# Nanobody variants against Mediator subunit 22

The target is Mediator of RNA polymerase II transcription subunit 22 from Lipomycetaceae.

Target sequence: MSTITPNPIQQSQQRIITINQRINEAANTIVSDYTSIVALAPVAGKDRTTTATETYEIEFHATSIVRAIEDLLMVSRSLKESWILGQVASSFQMNDERA

Starting nanobody, numbered sequentially along the chain: QLQLVESGGGLVQAGGSLRLSCTASGRTVEMGWFRQGPGKEREFVASIHMINGITYYADSVKGRFTISRDNAKNTLYLQMNSLKSEDTAVYYCAKALKVSVRRGVIYGYGVDVWGKGTRVTVSS

The predicted pose of the binder on its target:
């Protein structure tokens, strides 16, 4: 149970750190999933049979990419909402704190 | 079918260094090291994607251990520096389908091939 609440500046900084962490983790996931798919895919010009296991693994990585992209879209939506709310608050402050 | 053979374990004094090797009998994509200390559960140590080189480390080994690969030899390495008594364990090489991180937590998926393990003992 927390007994210490960060001040508003620390809360903002923590949100930025968390958002950057989500972006970096999603990007690394996408790169790794893509690289793994390429490693599993059949290579042109060779006798190649893709087993059921390899097909499953490719599909697993593709699904993981989609989920990572969805997370990035949610982060993007969160940032757009914060920017819009920040613009409204800033405009409100500059227009003499209330019209 | 895929086989993983570790080597390089041994007795080393605290503060010392040791390098573990793991040779795979076939192509691998995501690989890592786990360890099991006396009376403890097996725990994640480090992982590397053999193609893109992205690495993850358990917090307990960050800054002291370095995972690397040599794709020409299908070999995974773990360079262990500044060893402590709590690093005493059997170290296992493993193959995973995927390793990822969410909210700073490392997750392994499809960790289904293990080596026999190599013992590391750190004496004071």

All structures and binding changes here are a computational model's predictions, not experimental observations.

## The Ser36 patch and the loop facing Glu25

The first mutant changes binder Val29, which rests against target Ser36, to Ile. It ranks higher than the start and is carried forward. Ile29 keeps that contact and also reaches target Ala39 and Leu40. The added hydrophobic packing probably outweighs the loss of a salt bridge between binder Lys95 and target Glu57.

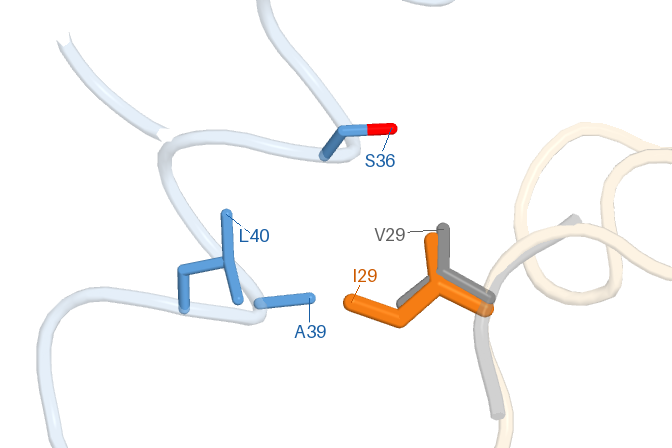
Val29 to Ile, with the old side chain gray, the new one orange, and target Ser36, Ala39 and Leu40 blue. Only one of the repeated predictions is pictured each time, with dashes for its possible hydrogen bonds; the text counts only contacts that most of the models share.

Next, binder Arg102 and Arg103 both become Tyr. Arg102 only grazes target Glu25, while Arg103 hydrogen-bonds to it through the backbone. This mutant is predicted to bind better and becomes the best design so far. Tyr103 keeps the backbone bond, lies against target Ile17 and Arg22, and hydrogen-bonds to Arg22. Tyr102 merely brushes target Glu25 and Asp71, so Tyr103 looks the likelier contributor, though neither is tested alone.

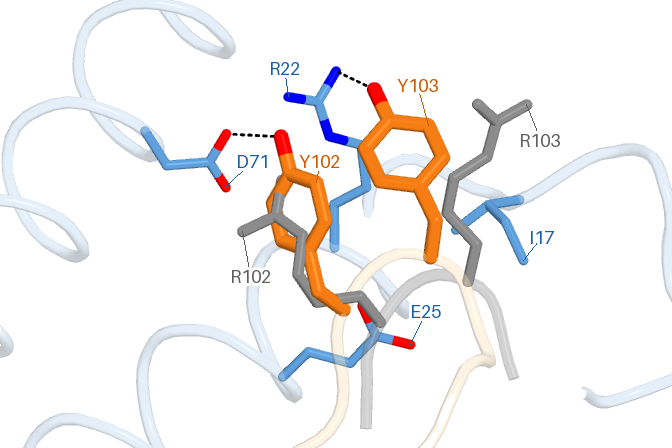
Arg102 to Tyr and Arg103 to Tyr by target Ile17, Arg22, Glu25 and Asp71, with the old binder overlaid on the new pose.

Binder Arg27 to Lys, Gly104 to Leu and Tyr109 to His come together. Arg27 hydrogen-bonds to the backbone of target Ala39, the Gly104 backbone bonds to target Glu25, and Tyr109 touches target Ile4, Pro6 and Phe60. The mutant ranks far lower than the best design so far. The model cannot place it reliably, so contacts do not reveal which replacement is responsible.

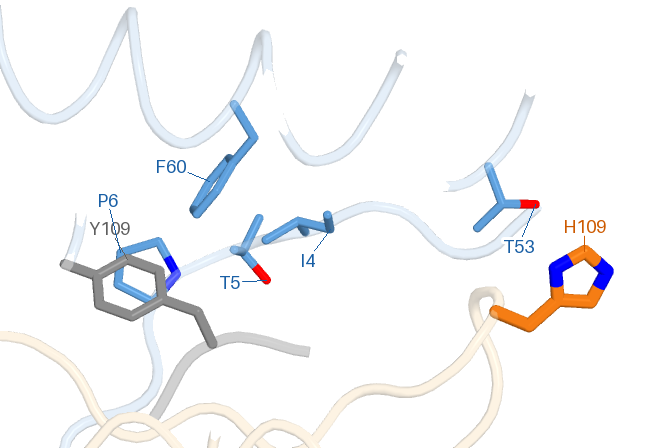
Tyr109 to His, overlaid on the earlier pose, with target Ile4, Thr5, Pro6, Thr53 and Phe60.

Binder Val101, which sits against target Glu25, changes to Lys alone. The predicted effect is strongly negative, and the mutant is set aside. No dependable binding geometry emerges to explain why. A nearby acid is apparently not enough to make lysine favorable in this version of the loop.

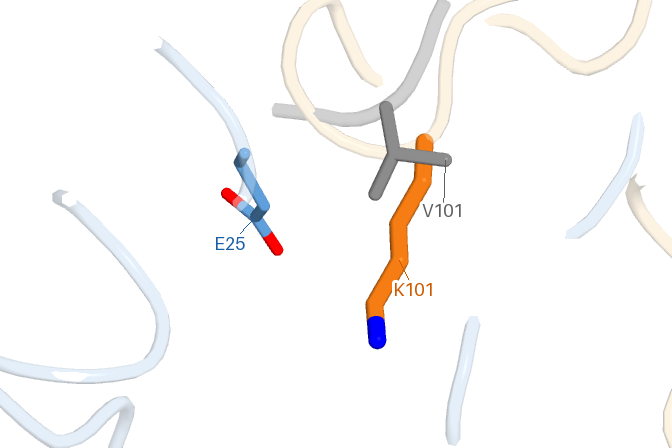
Val101 to Lys beside target Glu25, overlaid on the earlier pose.

Binder Val101 to Lys is now combined with Ser100 to Thr and Tyr102 back to Arg. Beforehand, Val101 contacts target Glu25, Ser100 skims target Thr29, and Tyr102 skims target Glu25 and Asp71. The combination is expected to be a stronger binder, and all three replacements are kept.

The pose shifts: Thr100 hydrogen-bonds to Thr29, Lys101 lies against Glu25, and Arg102 forms a salt bridge with Asp71, while binder Tyr103 loses its hydrogen bond to target Arg22. Since Lys101 alone ranks far lower, its effect seems to depend on its neighbors and how they seat the loop.

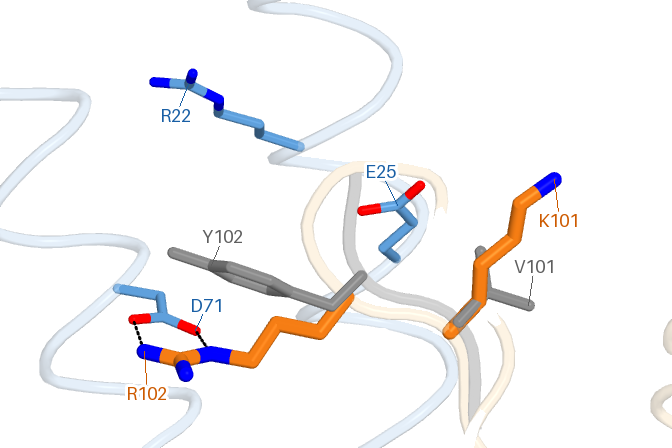
Tyr102 to Arg and Val101 to Lys, with target Arg22, Glu25 and Asp71.

## The helical surfaces around Phe60 and Ser32

The next mutant carries binder Leu97 to Arg, Lys101 to Leu and Arg102 to Tyr. Leu97 nestles against target Glu57, Phe60 and His61, Lys101 touches target Glu25, and Arg102 pairs with target Asp71. By the model, it is much less likely to bind than the best design so far. Its placement is uncertain. Putting a charge beside Phe60 and removing the partner of Asp71 are both plausible costs.

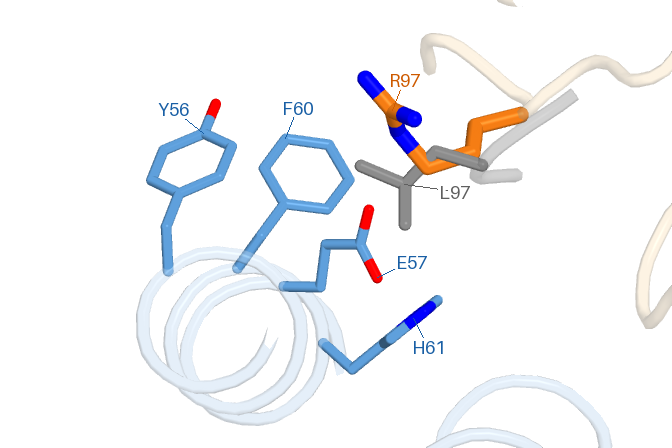
Leu97 to Arg, overlaid on the earlier pose, with target Tyr56, Glu57, Phe60 and His61.

Binder Glu30 to Gln, His49 to Asn and Gly104 to Tyr follow. Glu30 has only glancing contact with target Ser32 and Ser36. His49 packs against target Ser32 and Thr35 and hydrogen-bonds to Ser36, and Gly104 makes its backbone bond to target Glu25. The mutant is predicted to bind far worse, with no trustworthy pose. Asn may be too short to stand in for His, or the loop may need glycine's flexibility, but the effects cannot be separated.

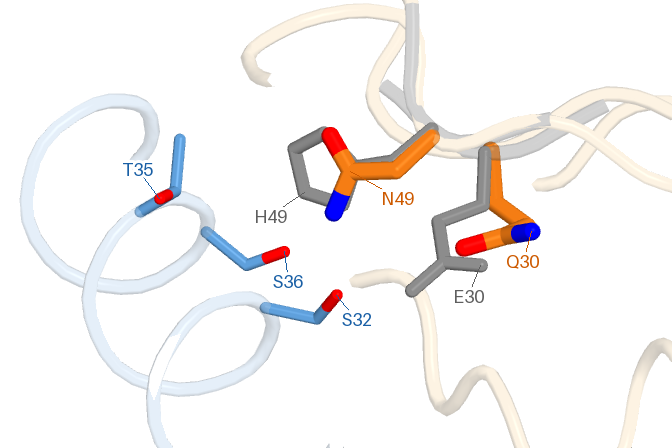
His49 to Asn and Glu30 to Gln, overlaid on the earlier pose, with target Ser32, Thr35 and Ser36.

Binder Glu30 to Gln appears again, with Lys98 to Arg and Tyr103 to Gly. Lys98 forms a salt bridge with target Asp33, lies along Phe60 and His61, and hydrogen-bonds to Ser64. Tyr103 leans on target Arg22. This mutant ranks far lower. Arg98 keeps its other partners but loses the salt bridge, Gly103 retains only the backbone bond to target Glu25, and Gln30 makes no lasting contact. Any of these losses could contribute.

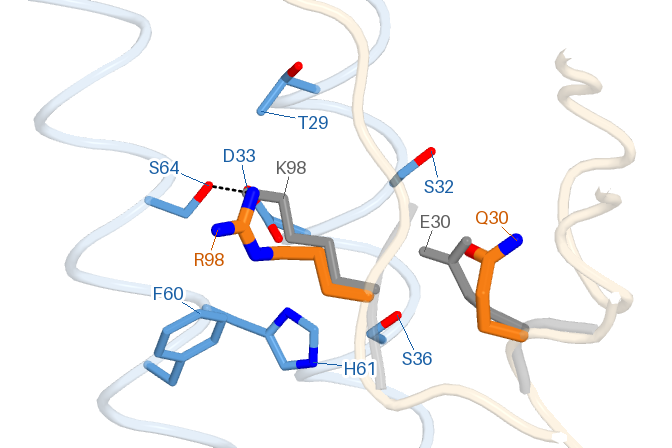
Lys98 to Arg and Glu30 to Gln, with target Thr29, Ser32, Asp33, Ser36, Phe60, His61 and Ser64.

On its own, binder Lys98 to Val shortens the side chain that links target Asp33, Phe60, His61 and Ser64. The predicted effect is negative, so Lys98 stays. Val98 touches only Phe60. Elsewhere, binder Thr100 gains packing against target Thr29, and binder Asn52 loses its hydrogen bond to target Thr35. Lysine probably suits this site because its long stem packs while its charged tip reaches Asp33.

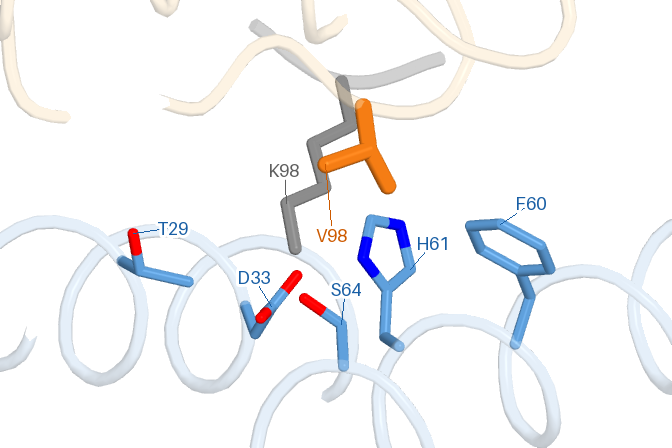
Lys98 to Val, with target Thr29, Asp33, Phe60, His61 and Ser64.

Another mutant combines binder His49 to Ser, Leu97 to Tyr and Tyr103 to Gln. On the target, His49 meets Ser32, Thr35 and Ser36, Leu97 covers the Phe60 patch, and Tyr103 meets Arg22 and Glu25. The result is expected to be a much weaker binder. The model finds no convincing arrangement for it, perhaps because separate parts of the interface are disturbed at once.

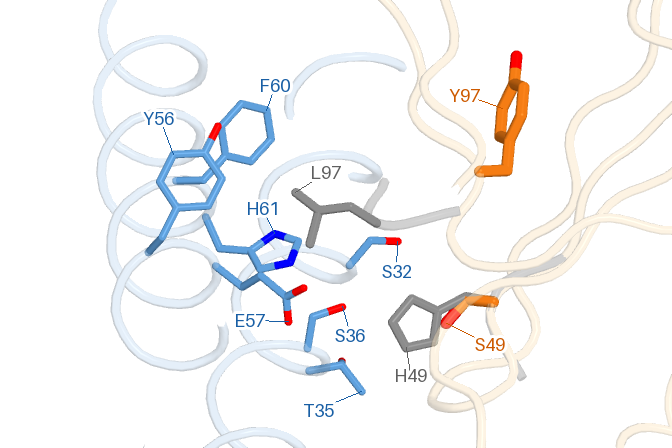
Leu97 to Tyr and His49 to Ser, overlaid on the earlier pose, with target Ser32, Thr35, Ser36, Tyr56, Glu57, Phe60 and His61.

## Around target Thr35

Binder Asn52 to Thr, Ile54 to Ser and Tyr103 to Leu are made together. Asn52 hydrogen-bonds to target Ser32 and Thr35, Ile54 covers target Asn28 and Val31, and Tyr103 rests on target Arg22. The mutant ranks far below the best design so far. Leu103 preserves the tyrosine's contacts, but Thr52 only packs against Thr35, and Ser54 has no stable partner. Binder Lys98 and Lys101 also lose packing, although Lys95 regains its salt bridge with target Glu57. Losing the hydrophobic Ile54 may be an important cost.

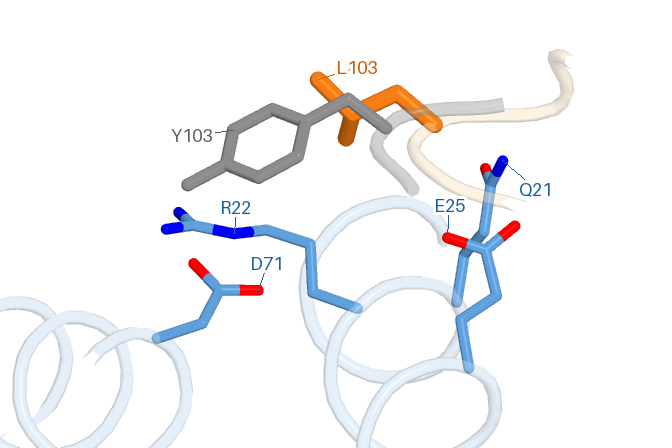
Tyr103 to Leu, with target Gln21, Arg22, Glu25 and Asp71.

Binder Asn52 to Val, alone, removes the amide that bonds to target Ser32 and Thr35. It ranks about the same, and Asn52 is retained. Val52 packs against Thr35 without those hydrogen bonds, which suggests that packing can substitute for them. It also hints that the similarly shaped Thr52 is not the previous mutant's main problem.

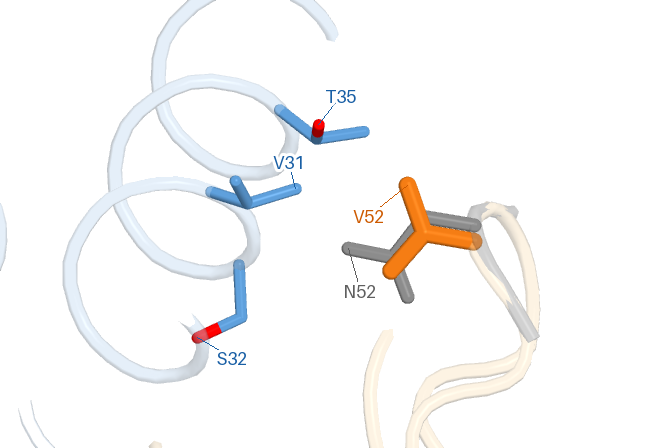
Asn52 to Val, with target Val31, Ser32 and Thr35.

Binder Glu30, in only light contact with target Ser32 and Ser36, becomes Ala. The mutant is predicted to bind far worse and cannot be placed with confidence. Such faint contacts do not explain so large an effect. Glu30 might instead support the binder's own loop structure or charge balance.

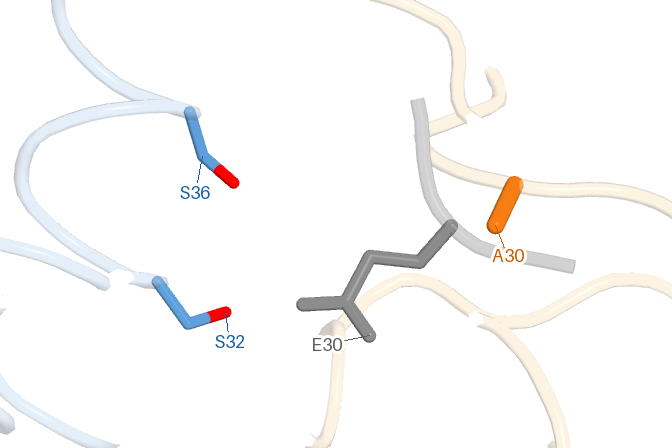
Glu30 to Ala, with target Ser32 and Ser36.

Binder His49 to Ala is paired with Tyr109 to Asp. His49 engages target Ser32, Thr35 and Ser36, while Tyr109 lies against target Phe60. The model rates this mutant much less likely to bind and gives no reliable pose. Ala cannot supply the histidine's hydrogen bond, and Asp is a poor partner for an aromatic face, so either could be responsible.

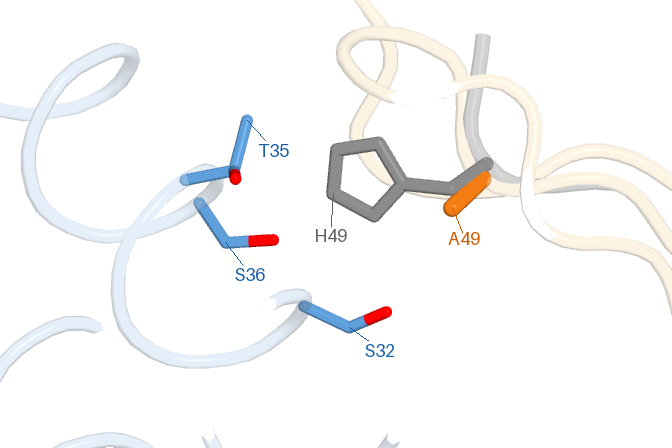
His49 to Ala, overlaid on the earlier pose, with target Ser32, Thr35 and Ser36.

## Hydrophobic contacts at target Leu40 and Phe60

Binder Ile29 to Leu comes with Lys101 to Thr. Ile29 fits against target Ser36, Ala39 and Leu40, and Lys101 against target Glu25. The predicted effect is strongly negative. Leu29 loses Ser36, and Thr101 has no persistent contact. Binder Leu97 also leaves target Glu57 and His61, and binder Lys98 loses its salt bridge with target Asp33. New contacts from binder Lys95, Lys98 and Val99 apparently do not make up for this rearrangement.

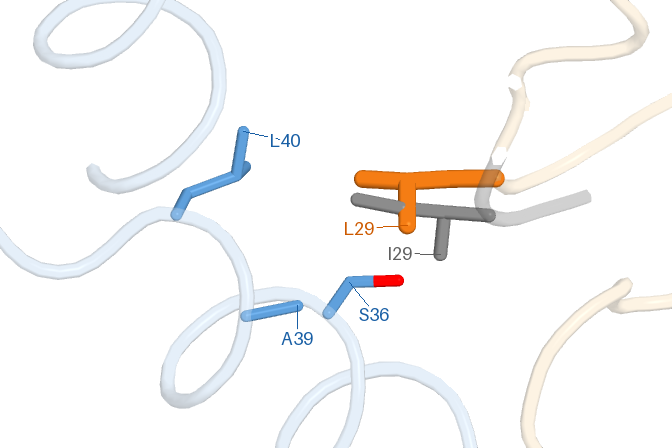
Ile29 to Leu, with target Ser36, Ala39 and Leu40.

The same binder Ile29 to Leu replacement is then joined by Arg102 to Ser, at the residue that pairs with target Asp71. This mutant ranks lower than the best design so far. Here Leu29 keeps all of the isoleucine's partners, Ser102 only brushes target Glu25, and binder Tyr103 regains its hydrogen bond to target Arg22. The missing salt bridge seems the likelier cost, though leucine's different shape may also matter.

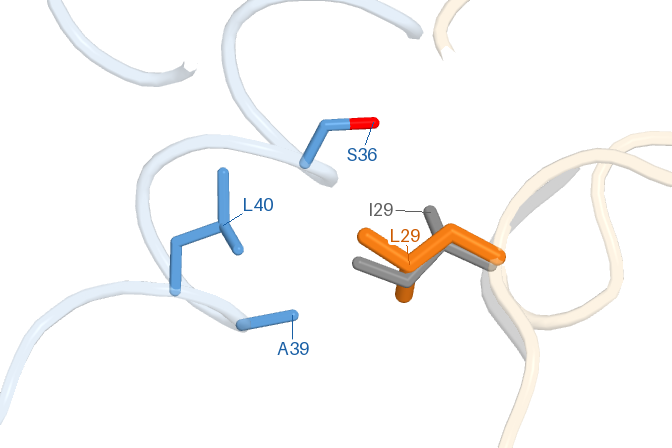
Ile29 to Leu in this mutant, beside target Ser36, Ala39 and Leu40.

Binder Tyr109, which lies against target Phe60, changes to Gln alone. The mutant is expected to be a far weaker binder. Gln109 still touches Phe60, so contact alone does not explain the drop. A broad aromatic ring probably packs there better than a flexible polar amide.

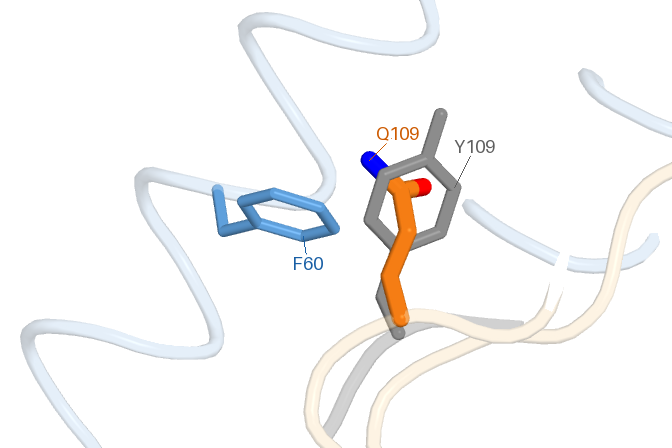
Tyr109 to Gln, with target Phe60.

## What the target wants from a binder

The best design overall carries Val29 to Ile, Ser100 to Thr, Val101 to Lys and Arg103 to Tyr, with Arg102 as in the start. It ranks far higher than the starting nanobody, and its predicted interface is moderately confident.

Its sequence: QLQLVESGGGLVQAGGSLRLSCTASGRTIEMGWFRQGPGKEREFVASIHMINGITYYADSVKGRFTISRDNAKNTLYLQMNSLKSEDTAVYYCAKALKVTKRYGVIYGYGVDVWGKGTRVTVSS

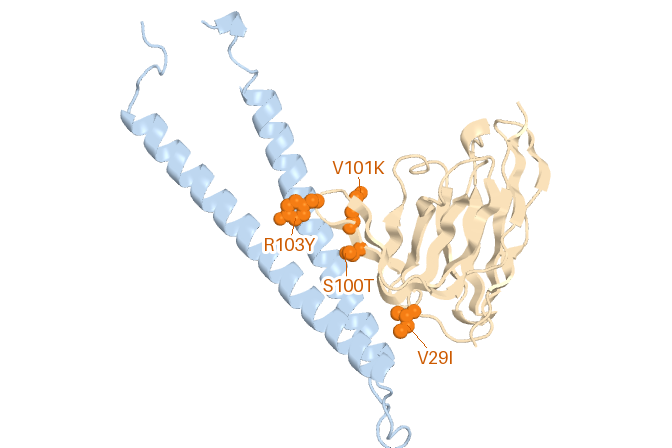
The whole final complex, with the target pale blue, the binder pale orange, and side chains that differ from the start as orange spheres.

The predictions favor hydrophobic packing along the target's helices, supported by well-placed positive charges. Single replacements give the clearest evidence: Ile over Val at binder position 29 to reach target Ala39 and Leu40, Lys over Val at 98 to reach target Asp33 and Ser64, and aromatic Tyr over Gln at 109 against target Phe60. They also favor keeping binder Glu30 despite its faint contacts, whereas position 52 accepts either Asn or Val.

Combined replacements give less direct support for binder His49 at target Ser32, Thr35 and Ser36, hydrophobic Ile54 at target Val31, and Leu97 at target Phe60. In the binder loop facing target Glu25, the model prefers Thr100, Lys101 and Arg102 as a set, with Arg102 reaching target Asp71, followed by Tyr103 against target Arg22 and a small Gly104.

The predictions argue against trading the main packing side chains for small or polar ones, and against adding a charge merely because an opposite charge is near, since the same lysine can rank very differently when its neighbors change.